The target was 3-alpha-hydroxysteroid dehydrogenase/carbonyl reductase.

Target sequence: MRVALTGGATGIGAQVAEKLRAGGHEVTAFDISEPTAAVDRWIQTDLSDPASIAAAIAEATGPFDALINNAGLPPREGLEEKILQVNYFGLKAFLDGMLDKLAPGAAIVNTASRAGAMWRQNLDEVKALMALSPGEVSEFMADRSMGATRAYNLSKEAVIVLTMAETETMIARGIRMNSVSPAAVSTGILDDFVAAFGEKVAQNIARVGRPGLPEEVADVILFLISPQSNWLRGTDIVIDGGMGALAQTDMLGLK

Starting minibinder sequence: SREEALRIYKMEQFMLFQTFLEQLFSLLEENKDSDNKEEVLKEAKKIKKSSEKDQEQALEKFEKS

In silico complex, binder last:
């Protein structure tokens, strides 16, 4: 397969790139920084910058069999507007611009988050965000006094909703699109710091046995671009070790 | 209903915890090669305090519902 990947420099994206290359697939990485994983091509791309997105799409040589929109900014103070500009508007602009670069039967995967799980409760605000142009985002956020946590959660809610809402469009194009919603994953130093921050963190992880690993999310992303998932369209795949199921069981009194 | 409001509150607490973990893990990954662990711990404590503030705001919202 020929695969277009954003956010391939670290974490989940680096594992995706590594697994694709090990499988003999060709990877074009669209990243602001050169990926640490071996890729076949790197195109420098700043998803906060519409001109950079347009230039990257123009430079891309298709057709691609898969598009993996994994790039995102973390919920970090000082990044409030940039979180929305990258995680939603940059993702959407890159998705829209890459559609004509996709082969017939191509698969798209968007990386959301369990932080986006309350999109139904927040649907009016999600729809309001999705109706904006990028130039309207600053005022939208100021009117709501929106902090980094809410900006991040809203960005991921919008990715889940976008994936679902575009299903008919993707069917008409002969392609499919799904999202993944992982819980937070660790690369191995978690225990030293998480234990220092509290009993609640340790207890929640203990219910599912351990934190998830980036490669475990990457395995699901690879499944979603494979023929084995051909009948999956417009769905969001939760990858959380059972945390959501445990929480729902408790809330609904199912045990 | 009050029962539905409680379920929404509990789900919000779960989501805020997931966002806190994403903030923390992002910080740790960005600083995996750092020799200044004391500064990294200081930043992690700021993230914890911010998360606790968000959790308190969610509780206040629920109690007013």

All structures and binding outcomes here were computed, and none came from a measurement.

The first trial made the change L16P in the starting design, which served as the initial template. The consequence was greatly weakened predicted binding. Leu16, in the binder's first helix, had only grazed target Thr149, yet with proline the binder could not be placed reliably on the target. Proline lacks the backbone hydrogen that a helix needs, so a disrupted helix was the likely cause. The change was dropped.

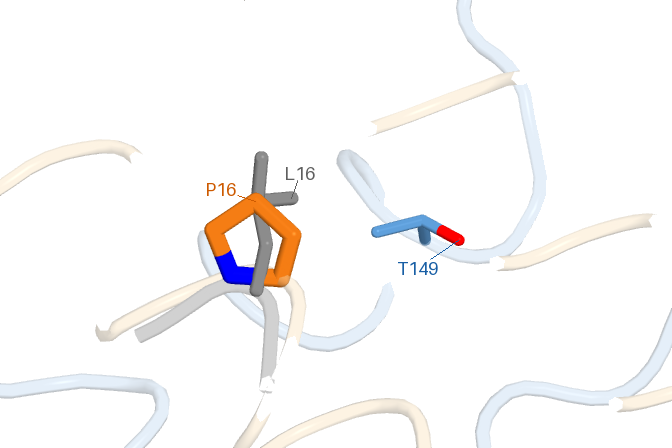
L16P is shown near target Thr149, with the old side chain in gray, the new one in orange and the target in blue. Only one of the repeated predictions is pictured each time, with dashes for its possible hydrogen bonds; the discussion ignores those that don't recur across predictions.

With F25M, the binder likely ranked alongside the template. Phe25, in the first helix, had rested against target Ala184, Val185 and Leu190. Methionine, also nonpolar but more flexible, met target Thr187 and Leu190, while binder Leu21 gained contact with target Val201. The exchange appeared even, and Phe25 stayed.

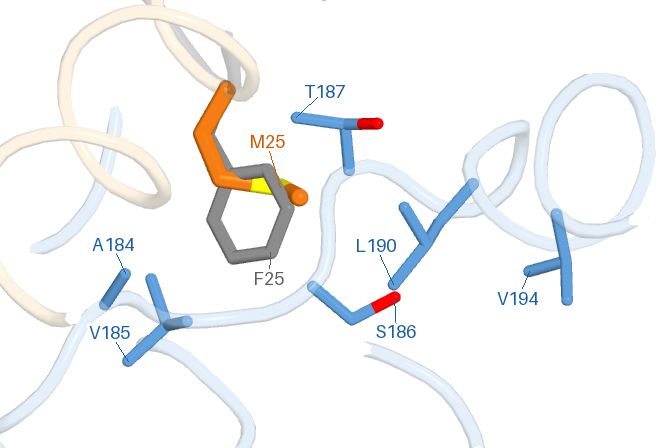
F25M is shown among target Ala184, Val185, Thr187 and Leu190.

K10E against the template was a tie in predicted binding. Lysine and glutamate both leaned on target Met251 from the first helix, suggesting that their carbon chains mattered more there than their charge. The template was unchanged.

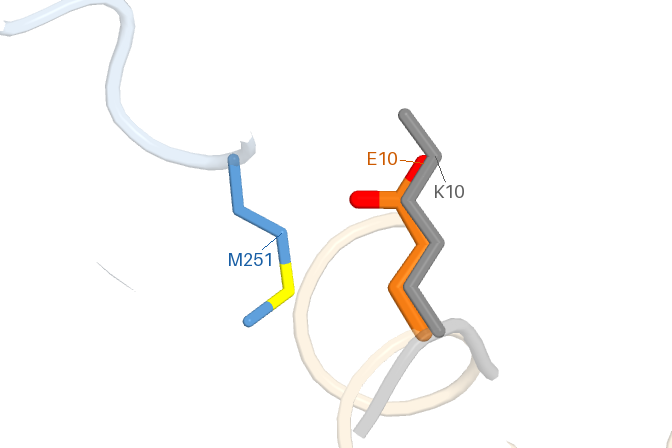
K10E is shown beside target Met251.

As a variant of the template, F25G was predicted to be an equally effective binder. Glycine gave up the ring's contacts with target Ala184, Val185 and Leu190 and made no lasting ones of its own. Binder Met15 and Leu24 picked up target Ala115 and Leu190, respectively, which may have compensated. A well-packed residue thus seemed dispensable, though the template kept it.

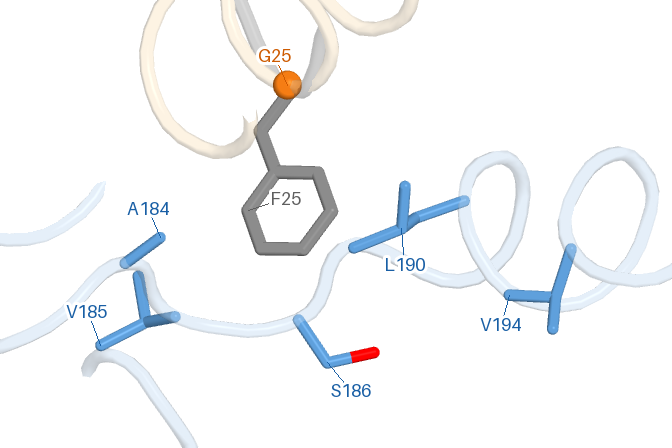
F25G is shown with target Ala184, Val185 and Leu190.

The change K48V, in the second helix, preserved predicted binding. Lys48 had lain against target Phe197 and hydrogen-bonded to its backbone, whereas valine offered only the packing. Elsewhere, binder Arg7 and Met15 gained contacts and Glu12 lost one. The hydrogen bond appeared unnecessary, but valine was not adopted.

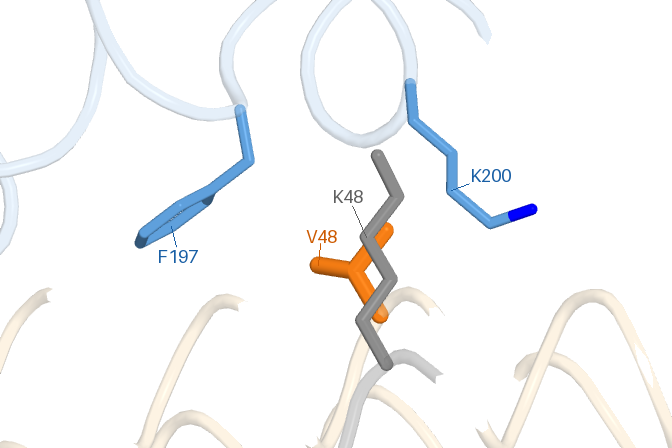
K48V is shown near target Phe197 and Lys200.

With M11W, the binder was expected to rank level with the template. Met11, in the first helix, had touched target Met118 and Met251. The larger tryptophan kept both and also reached target Ala117, Ala247 and Gln248. The contacts did not explain why the wider footprint brought no benefit, and Met11 remained.

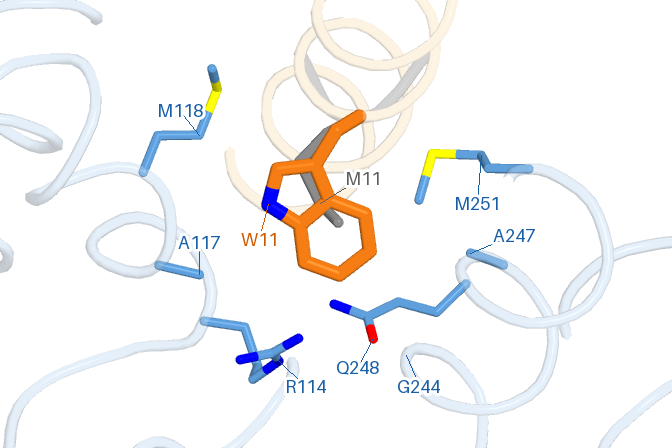
M11W is shown among target Ala117, Met118, Ala247, Gln248 and Met251.

Between L21I and the template, the predicted advantage went to the template. Leu21, in the first helix, had only brushed target Ala184 and Val201, and the variant had no dependable bound position. Isoleucine has the same atoms as leucine but branches next to the backbone, which may have crowded this spot or made the helix less favorable. The change was rejected.

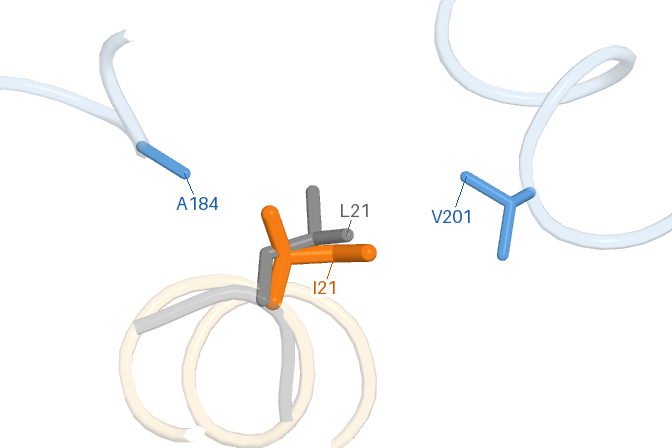
L21I is shown with target Ala184 and Val201.

The K10F variant was modelled as binding about as well as the template. Like lysine, phenylalanine sat against target Met251. Gains elsewhere, including binder Gln18 on target Arg114, came with losses, including the hydrogen bond from binder Asp54 to target Thr149. Position 10 had now tolerated positive, negative and aromatic side chains, and lysine stayed.

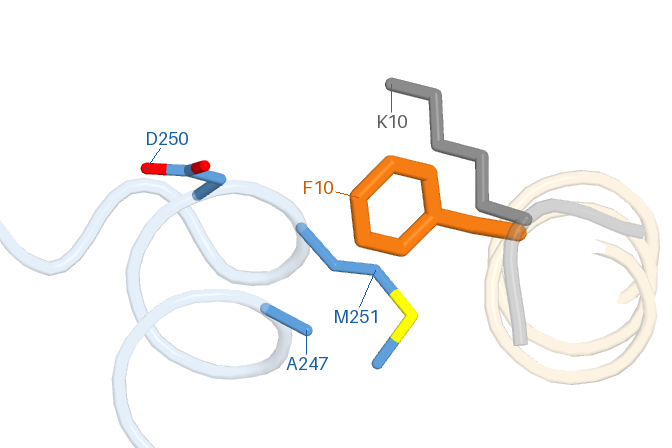
K10F is shown near target Ala247, Asp250 and Met251.

The consequence of M15V was greatly strengthened predicted binding. Met15, in the first helix, had contacted target Ala117 and Met118, while valine settled against target Ala115 and Met118. Nearby, binder Phe14 gained target Arg114 and Gly244, and binder Gln18 also reached Arg114, although binder Asp54 lost its hydrogen bond to target Thr149. A shorter, branched side chain may have let this stretch of helix seat better. The M15V design became the template.

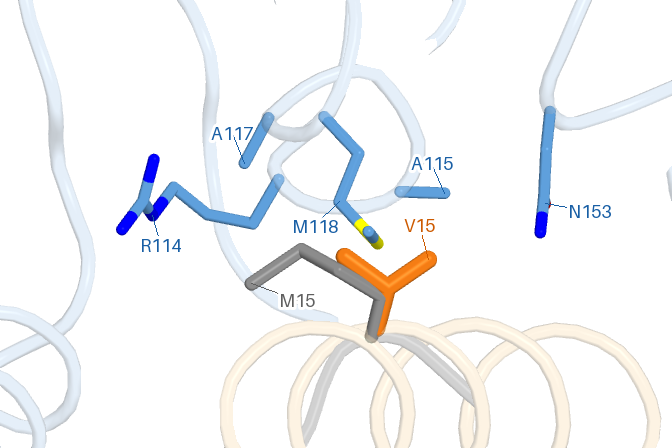
M15V is shown among target Arg114, Ala115, Ala117 and Met118.

With V15I, the binder likely ranked alongside the new template. Isoleucine retained valine's contacts with target Ala115 and Met118 and added Ala117, while binder Phe14 lost target Arg114, among other shifts. Both residues are nonpolar and branch next to the backbone, so that shape probably suited the site better than methionine's long chain. Val15 was kept.

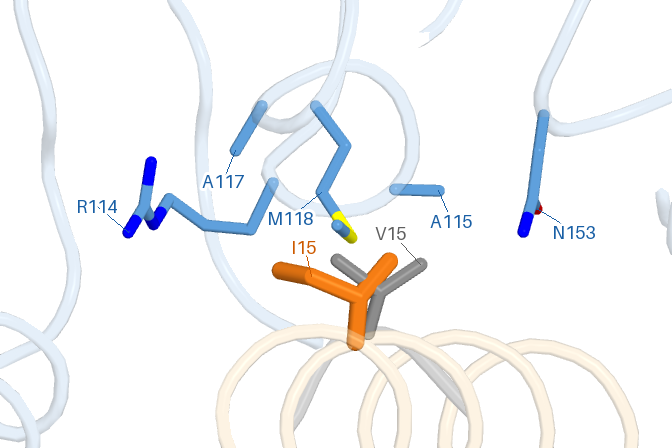
V15I is shown with target Ala115, Ala117 and Met118.

Between Q23S and the template, the predicted advantage went to the variant. From the first helix, glutamine and serine each touched target Pro75 and hydrogen-bonded to its backbone, so those contacts did not explain the gain. Serine may have made the bond with less bulk and less flexibility to surrender, and binder Leu21 now rested on target Ala184. Q23S joined M15V in the template.

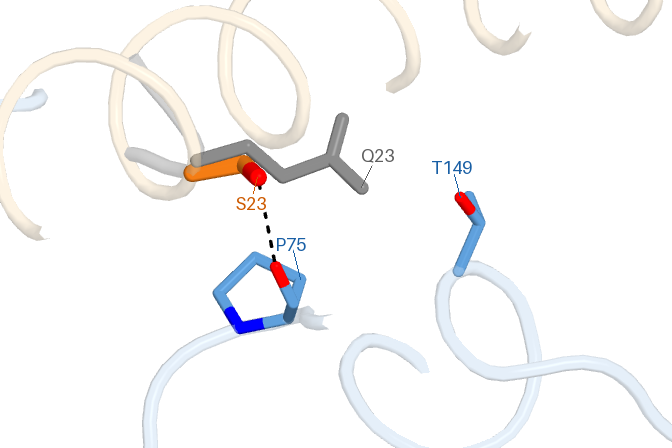
Q23S is shown beside target Pro75 and Thr149.

As a variant of this template, L41K was an equally effective binder in the predictions. Leu41, in the second helix, had lain against target Phe197, whereas lysine lay against target Phe193. Lysine's long carbon chain can cover an aromatic ring while its charged tip stays in water, which may explain the tolerance. Leu41 remained.

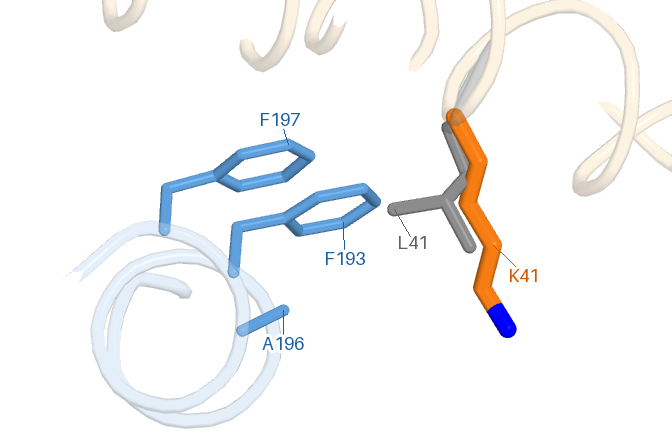
L41K is shown near target Phe193, Ala196 and Phe197.

S50Q left predicted binding much as it was. Ser50, in the second helix, had no persistent contact in this template, and the longer glutamine only skimmed target Thr149. The position seemed peripheral, and the change was not carried forward.

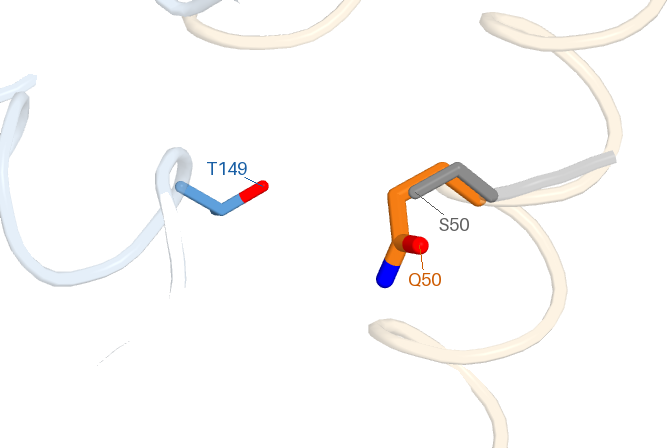
S50Q is shown with target Thr149.

With Q55E, the binder likely stood level with the template. Gln55, in the second helix, had scarcely reached target Lys200, while glutamate formed a salt bridge with it. Pairing charges often yields little because both must shed some water, and that may have applied here. Gln55 stayed.

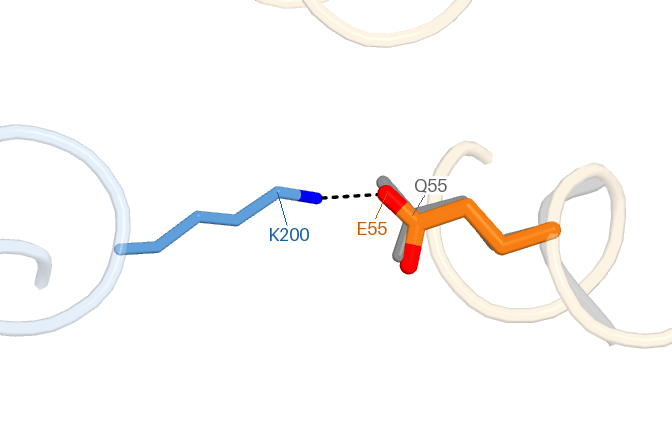
Q55E is shown beside target Lys200.

L21Y against the template came out as a predicted tie. Leucine had contacted target Ala184, whereas tyrosine met target Val201, Asn204 and Ile205 and hydrogen-bonded to the Val201 backbone. Losses elsewhere, including the hydrogen bond from binder Glu29 to target Thr187, may have offset this. Tolerance of so large a ring suggested that isoleucine's problem had been shape. The template kept Leu21.

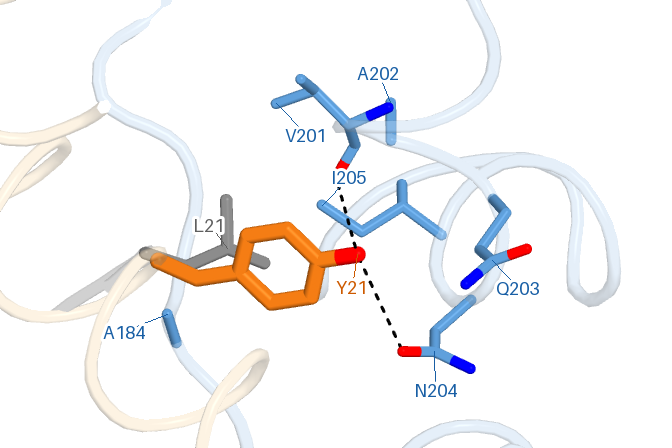
L21Y is shown among target Ala184, Val201, Asn204 and Ile205.

The F17W variant was computed to bind about as effectively as the template. Phe17, in the first helix, had leaned on target Asn204. Tryptophan kept that contact, added a hydrogen bond to it, and spread onto target Lys200 and Val201. Binder Ile8 and Leu21 meanwhile lost target Gln121 and Ala184, respectively, perhaps cancelling the gain. The change was not adopted.

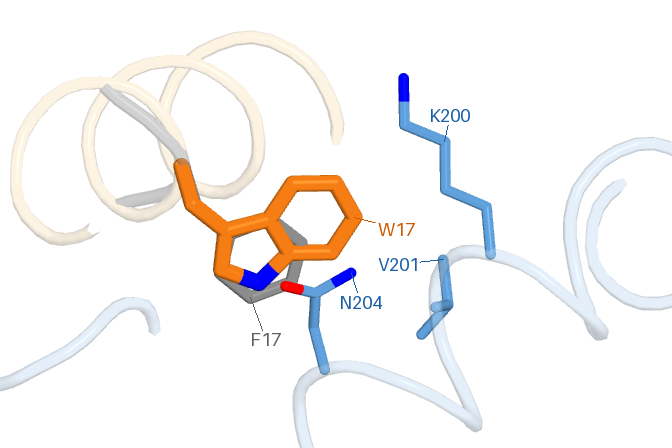
F17W is shown with target Lys200, Val201 and Asn204.

The best design overall was M15V+Q23S, which had a confidently modelled interface and was predicted to bind far better than the start.

Final sequence: SREEALRIYKMEQFVLFQTFLESLFSLLEENKDSDNKEEVLKEAKKIKKSSEKDQEQALEKFEKS

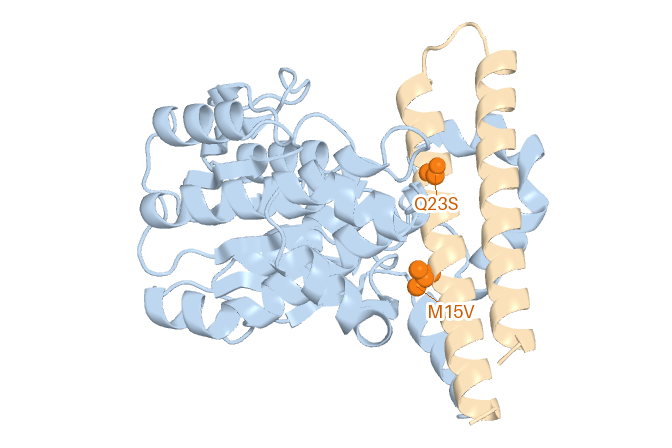
The final complex is shown with the target in pale blue, the binder in pale orange and the M15V+Q23S side chains as orange spheres.

Against this target, the predictions favored a binder whose first helix carried most of the interface. Both gains came from smaller side chains: a branched nonpolar residue at position 15, valine or equally isoleucine, against target Ala115 and Met118, and serine at position 23, bonded to the backbone of target Pro75.

Around these, nonpolar binder residues covered much of the site. Met11 lay on target Met118 and Met251, Phe14 on target Arg114, Met243 and Gly244, and Leu28 on target Ile189, Leu190 and Phe193, while the second helix covered target Phe193 and Phe197. Polar binder residues supplied hydrogen bonds, from Thr19 to target Asn153, Glu22 to target Ser113 and Tyr152, Ser26 to target Arg76, and Glu29 to target Thr187. Binder Glu30 added a salt bridge to target Arg76. These polar positions, like 14 and 28, were never varied, so their importance was inferred from contacts alone.

Binder positions 10, 11, 17, 25, 41, 48, 50 and 55 accepted the replacements tried, and neither larger rings nor an added salt bridge improved predicted binding. The predictions favored leucine or tyrosine at position 21, and argued against isoleucine there and, most strongly, against proline at position 16 in the main binding helix.